User: How can a minibinder grip a site that mixes an exposed strand edge, which needs hydrogen bonds, with helices bearing both greasy and charged side chains? The target is an HTH cro/C1-type domain-containing protein from Mycobacteriales.

Target: MLIGVVADSRPEGDTRQEHNEGDALTPRQSAAAIFSRRLSDLISESVVSTEDGSTRSLTLYSLAQHLELAYPDVPVSQSGLYRLIHGEAIPRLDLIIALARVFDVPPEYFVTAEDNS

Starting binder: SEEERLLREALRIVEEAGPGEAHEAFRRLVRIFKRYPDVLSRETLRRVMRALYQKPPPGRQFLDLDSFRQ

The predicted pose of the binder on its target:
Amino acid sequence: MLIGVVADSRPEGDTRQEHNEGDALTPRQSAAAIFSRRLSDLISESVVSTEDGSTRSLTLYSLAQHLELAYPDVPVSQSGLYRLIHGEAIPRLDLIIALARVFDVPPEYFVTAEDNS
Amino acid sequence: SEEERLLREALRIVEEAGPGEAHEAFRRLVRIFKRYPDVLSRETLRRVMRALYQKPPPGRQFLDLDSFRQ
């Protein structure tokens, strides 16, 4: 058989790309999508409670403030959270742990797809 | 001093708060701080709030940190 494919480094053309059916994501793509969806759901389900019991929506600014207060050694910013909820980044593990504690969910919540509803 | 007394009262409220009582404790803290404006520094307020967050997680109802703005 041909040993000459070394020159192509890896001809990943249409001969080896069996997942081009659009069903499989890379681990990085899966991580970004799952985390983005899970964090967005938690934010949409959350409120900020004032001293008189009224509520407002949780913003990324407020979430960043809470994370800085509770976990000052975990680097995070409003812009970092923005990229995360838009699927443009994946989180560090310490941020996953911090968010799990802030939202009172198990850490695996952020890395598992929805249950088969 | 007045600051020391208020700090002790604030930390006692935090220490006495049990699971699920973070919002009640928070409301009590806000009442104290609004009654005595400018007695506690922003750093001291952050210290009290950090101590409150060492309790079981508050769930999806977040405390309004902007209530401590001057």
């Amino acid at each position: 058989m041909l040993i000459g494919v070394v020159a192509d480094s890896r001809p990943e053309g249409d001969t080896r790309q069996e997942h081009n059916e659009g069903d499989a994501l890379t681990p990085r793509q899966s991580a970004a999508a799952i985390f983005s969806r899970r964090l967005s759901d938690l934010i949409s389900e959350s409120v900020v409670s004032t001293e008189d019991g009224s509520t407002r929506s949780l913003t990324l600014y407020s979430l960043a403030q809470h994370l800085e207060l509770a976990y000052p050694d975990v680097p995070v910013s409003q812009s970092g959270l923005y990229r995360l909820i838009h699927g443009e980044a994946i989180p560090r593990l310490d941020l996953i742990i911090a968010l799990a504690r802030v939202f009172d969910v198990p850490p695996e919540y952020f890395v598992t797809a929805e249950d088969n509803s | 001093s007045e600051e020391e007394r208020l700090l002790r009262e604030a930390l006692r409220i935090v220490e006495e708060a049990g699971p699920g009582e973070a919002h009640e404790a928070f409301r009590r803290l806000v009442r104290i701080f609004k009654r005595y404006p400018d007695v506690l520094s922003r750093e001291t307020l952050r210290r009290v709030m950090r101590a409150l967050y060492q309790k079981p997680p508050p769930g999806r109802q977040f405390l309004d940190l902007d209530s401590f703005r001057q």

Model: It has to cover nonpolar surface while giving buried polar groups partners. All structures and binding outcomes here come from computation, not measurement. Each design is compared with the template, the best binder so far.

User: What comes of changing the binder's glutamine 54 to arginine and leucine 63 to tyrosine?

Model: This design scores above the start and becomes the template. Position 54, in helix 3, has no lasting contact either way. On the binder's strand, Leu63 hydrogen-bonds through its backbone to target His66, whereas Tyr63 only grazes target Val48 and Ser49. These contacts don't explain the gain.

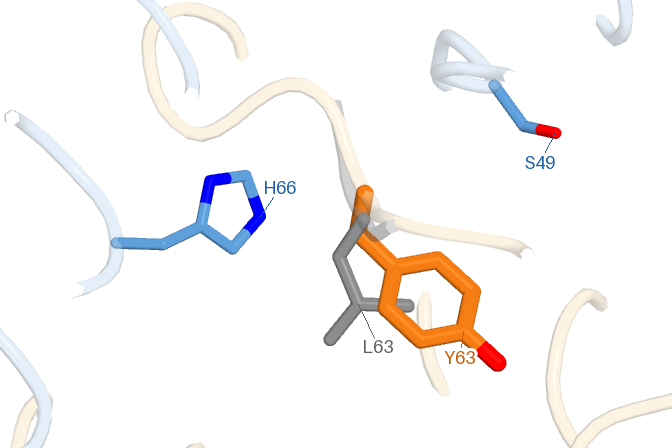
Leucine 63 to tyrosine, with the old side chain gray, the new one orange, and target Ser49 and His66 blue. In every panel, a dashed line is a polar contact in that particular model; the text follows the consensus of the predictions, so the two can differ.

User: And tyrosine 53 to isoleucine with glycine 59 to arginine?

Model: The pair is far superior by the score, and both carry forward. In helix 3, Ile53 gives up tyrosine's hydrogen bond to target His66 but nestles against His66, Leu69 and Ala70, a patch that plausibly suits branched hydrocarbon. Binder Arg54 now reaches Ala70, while loop residue Arg59 finds no steady partner. Neither change can take sole credit.

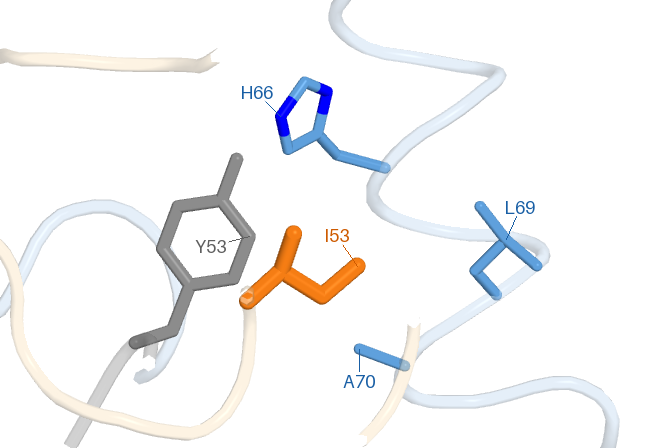
Tyrosine 53 to isoleucine, beside target His66, Leu69 and Ala70.

User: What about isoleucine 53 to tyrosine with tyrosine 63 to leucine?

Model: It scores far below the template. Tyr53 regains the hydrogen bond to target His66 but leaves Leu69, and binder Arg54 loses target Ala70. Position 63 bonds to His66 through its backbone with either side chain. Poorer helix packing may contribute.

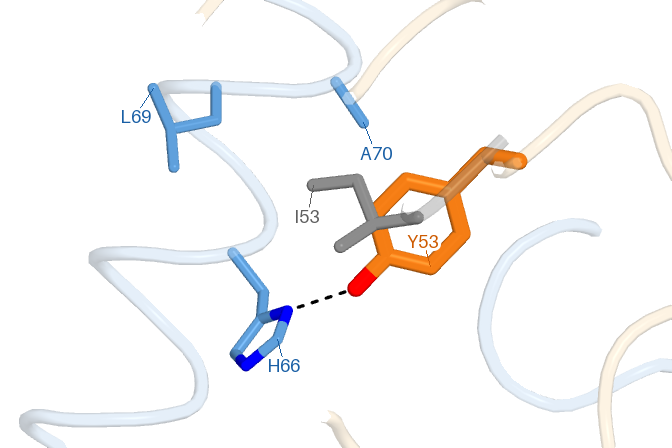
Isoleucine 53 to tyrosine, beside target His66, Leu69 and Ala70.

User: Proline 58 to serine and phenylalanine 62 to leucine?

Model: Together they are predicted to be beneficial, and join the template. Leu62 keeps the backbone pairing with target Val47 and Ser49 and still meets Leu58 and His66, though it covers less surface than phenylalanine. Position 58 stays unengaged, but binder Pro57 gains target Asp104, and binder Arg54 gains target Tyr71, perhaps because the loop resettles.

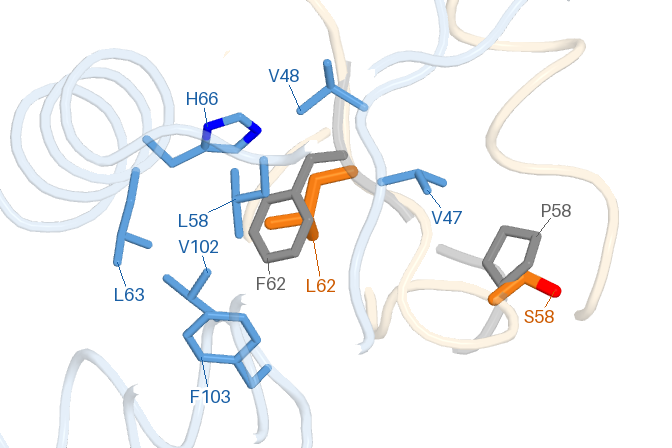
Phenylalanine 62 to leucine and proline 58 to serine, with target residues including Val47, Leu58, His66 and Phe103.

User: How does histidine 23 to threonine fare with aspartate 64 to histidine?

Model: That design is far inferior by the score. Just past the strand, His64 keeps the backbone pairing with target Ser49 but loses aspartate's salt bridge to target Arg56. Thr23, in helix 2, only brushes Ser49, where histidine rests against it. The lost charge pair is a plausible cause.

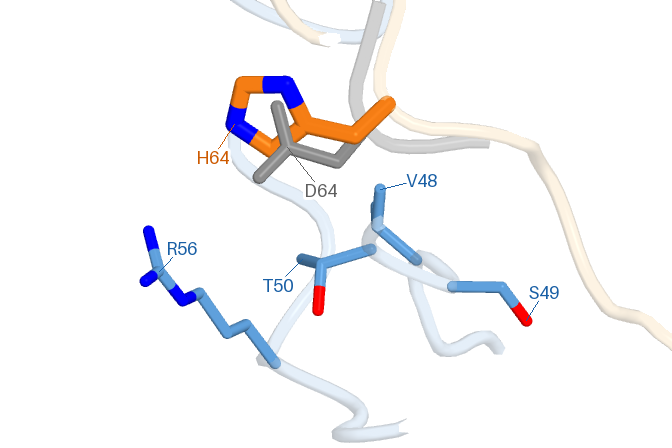
Aspartate 64 to histidine, near target Val48, Ser49, Thr50 and Arg56.

User: Proline 56 to asparagine with arginine 60 to leucine?

Model: These loop changes are predicted to be neutral, so the template stays. Asn56 drops proline's contact with target Asp104. Leu60 keeps the backbone bond to target Val47 but loses Leu42, Ser46, the Glu45 salt bridge and the hydrogen bond to Phe103's backbone. Binder Arg59 takes over Leu42 and Glu45, which may compensate.

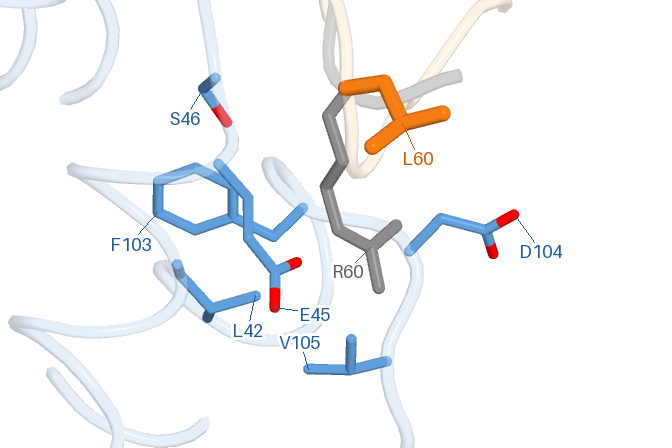
Arginine 60 to leucine, near target Leu42, Glu45, Ser46 and Phe103.

User: What does aspartate 66 to glutamate do?

Model: It is predicted to be strongly deleterious. Asp66, in the binder's tail, hydrogen-bonds to target Tyr61 and Gln65. Glu66 hardly reaches Gln65, and the binder shifts. With charge unchanged, the extra methylene probably spoils the geometry.

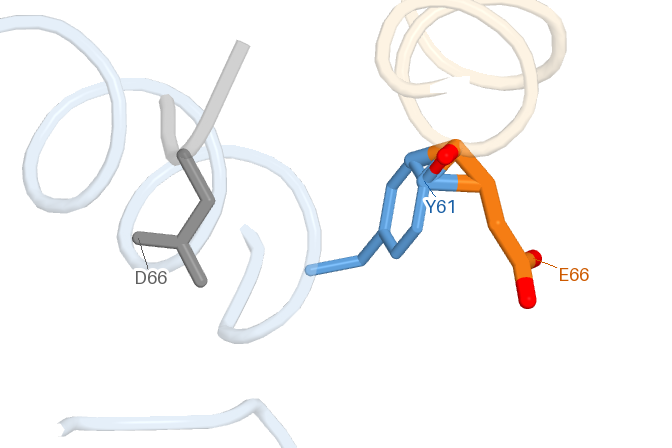
Aspartate 66 to glutamate near target Tyr61, with the old binder overlaid on the new pose.

User: And tyrosine 63 to leucine alone?

Model: This scores far below the template. Tyr63 bonds through its backbone to target His66, but with leucine the binder cannot be placed reliably. The tyrosine side chain therefore matters to the prediction, although a backbone bond doesn't explain why.

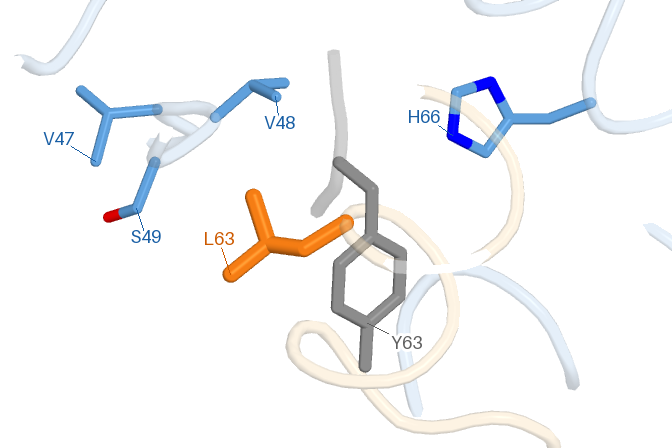
Tyrosine 63 to leucine, with target Val47, Val48, Ser49 and His66.

User: Phenylalanine 26 to tyrosine plus arginine 50 to methionine?

Model: By the score, the result is far inferior. In helix 2, Tyr26 keeps target Thr50 and adds Glu51. In helix 3, Met50 only skims target Leu69 and Ala70, which arginine lies against, and binder Arg46 loses its salt bridge to target Glu68. A loosened helix 3 may outweigh the added contact.

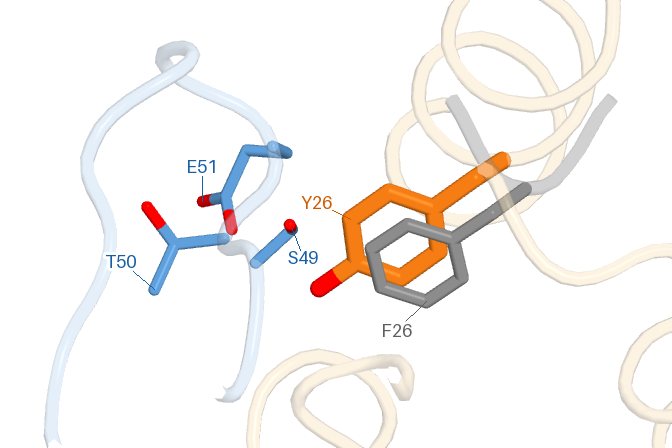
Phenylalanine 26 to tyrosine, beside target Ser49, Thr50 and Glu51.

User: What about arginine 50 to valine with aspartate 64 to glutamate?

Model: The combination is predicted to be highly deleterious. No dependable binding arrangement emerges, so the new contacts are unknown. Valine may be too short for target Leu69 and Ala70, and glutamate may misplace the charge facing target Arg56.

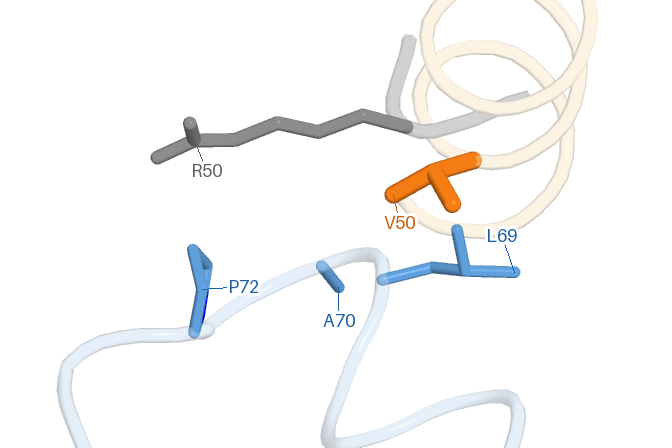
Arginine 50 to valine, overlaid on the earlier design's pose, with target Leu69, Ala70 and Pro72.

User: Arginine 60 to alanine and arginine 69 to glutamate?

Model: They score far below the template. Ala60 retains just a faint touch on target Val47, without arginine's bonds to Glu45 and Phe103. In the tail, Glu69 loses marginal contacts with target Tyr61 and Gln65. Position 60 seems the likelier cause, though this design cannot separate them.

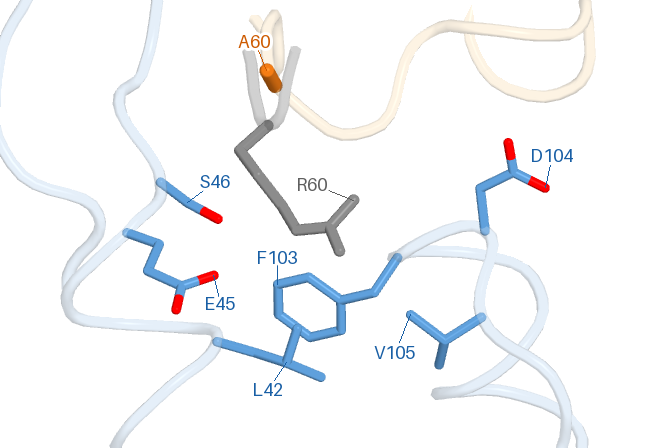
Arginine 60 to alanine, near target Leu42, Glu45, Ser46 and Phe103.

User: How about arginine 46 to asparagine with aspartate 64 to methionine?

Model: A strongly deleterious effect is predicted. Asn46, in helix 3, still meets target Leu69 but forfeits the salt bridge to Glu68. Met64 lies against target Val48 and Ser62 without bridging to Arg56. The new packing apparently cannot replace those charge pairs.

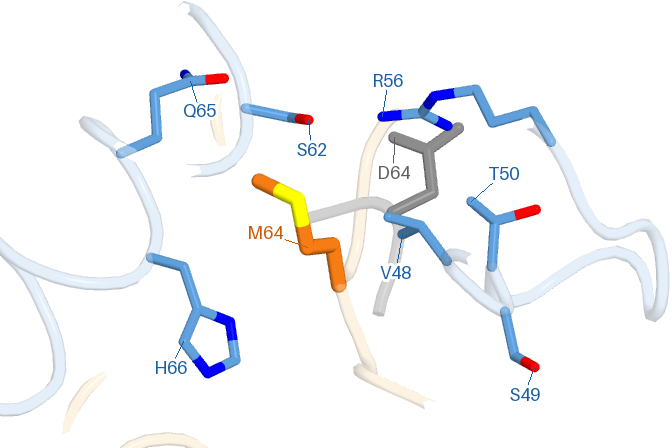
Aspartate 64 to methionine, near target Val48, Ser49, Arg56 and Ser62.

User: Isoleucine 53 to valine with leucine 65 to phenylalanine?

Model: This design is far inferior by the score. The shorter Val53 keeps target His66 and Ala70 but misses Leu69. In the tail, Phe65 adds Leu69 to leucine's contacts with target Gln65 and His66. Covering Leu69 from there may be a poor substitute, or the ring may be too bulky.

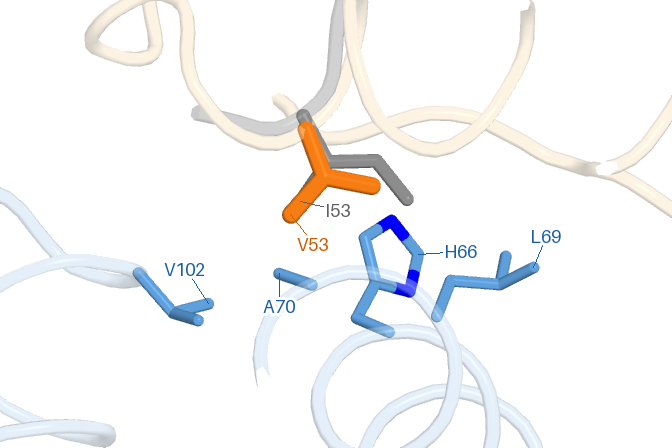
Isoleucine 53 to valine, beside target His66, Leu69, Ala70 and Val102.

User: And proline 56 to threonine with aspartate 64 to leucine?

Model: It scores below the template. Thr56 loses target Asp104. Leu64 spreads across target Val48, Thr50, Ser62, Gln65 and His66 but cannot pair with Arg56, again suggesting that a well-placed charge is worth more here than wider contact.

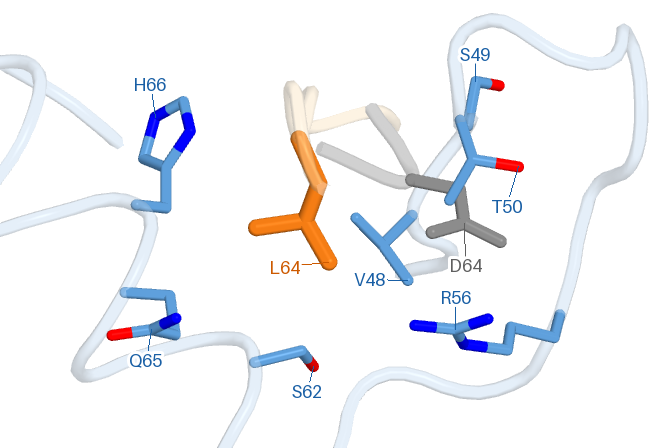
Aspartate 64 to leucine, near target Val48, Thr50, Arg56 and His66.

User: What of arginine 60 to isoleucine alone?

Model: That change is predicted to be strongly deleterious. Ile60 keeps only the backbone bond to target Val47. Unlike in the Leu60 design, binder Arg59 does not step in at target Leu42 and Glu45, which may explain the different outcomes.

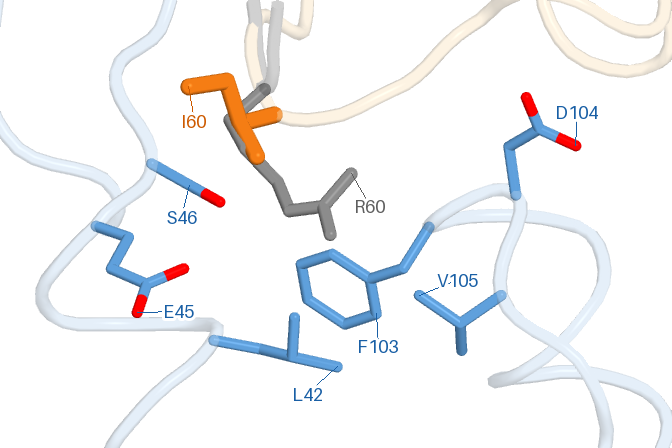
Arginine 60 to isoleucine, near target Leu42, Glu45, Ser46 and Phe103.

User: Arginine 60 to methionine with tyrosine 63 to leucine?

Model: The pair scores far below the template. Met60 reaches target Leu42 and Ser46 as arginine does, but lacks its polar bonds to Glu45 and Phe103. Leu63 loses the backbone bond to target His66. Since Leu63 is costly alone, methionine's share is uncertain.

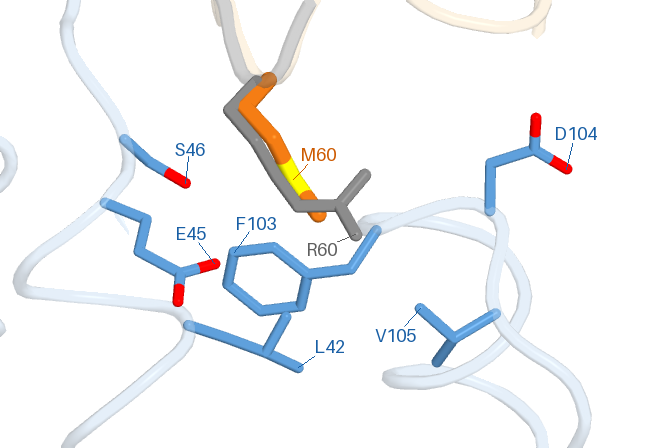
Arginine 60 to methionine, near target Leu42, Glu45, Ser46 and Phe103.

User: And glutamine 61 to threonine?

Model: It is superior by the score and is kept. On the strand, Thr61 stays against target Val47 but gives up glutamine's hydrogen bond to Ser49, while binder Leu62 gains target Val102. Threonine's beta branch favors extended backbones, which may steady the strand pairing.

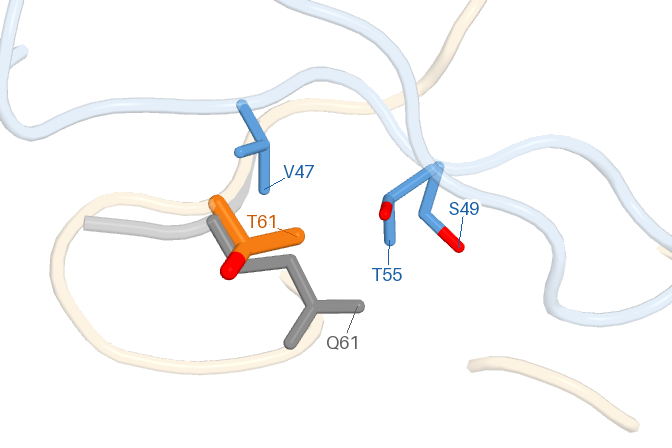
Glutamine 61 to threonine, beside target Val47, Ser49 and Thr55.

User: Which design is best overall?

Model: The one carrying Ile53, Arg54, Ser58, Arg59, Thr61, Leu62 and Tyr63. It scores far above the start, with a confidently predicted interface.

Final binder: SEEERLLREALRIVEEAGPGEAHEAFRRLVRIFKRYPDVLSRETLRRVMRALIRKPPSRRTLYDLDSFRQ

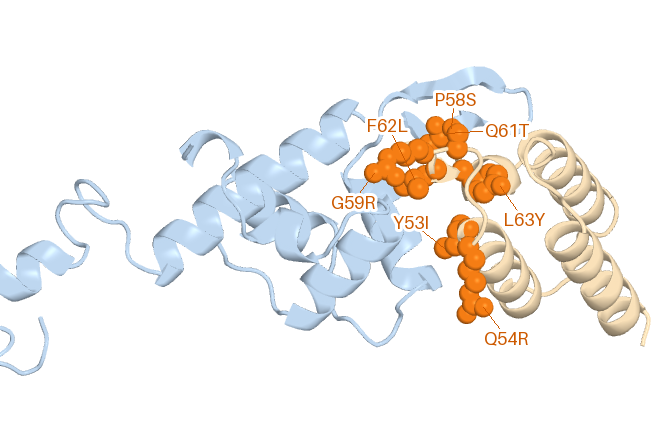
The final complex, with the target pale blue, the binder pale orange and side chains that differ from the start as orange spheres.

User: What does this target want from a binder?

Model: The predictions favor backbone pairing with target Val47 and Ser49, along a binder strand with threonine at 61, leucine at 62 and tyrosine at 63. On helix 3, they favor isoleucine at 53 against target His66, Leu69 and Ala70, and arginines at 46 and 50 facing target Glu68 and Leu69, though that evidence comes from paired changes.

Around this core, they favor precisely placed charges: binder Arg60 for target Glu45, Asp64 for target Arg56, and Asp66 for target Tyr61 and Gln65. Avoid lengthening those aspartates, putting leucine at 63, or trading a salt bridge for hydrocarbon when no neighbor takes over its partner.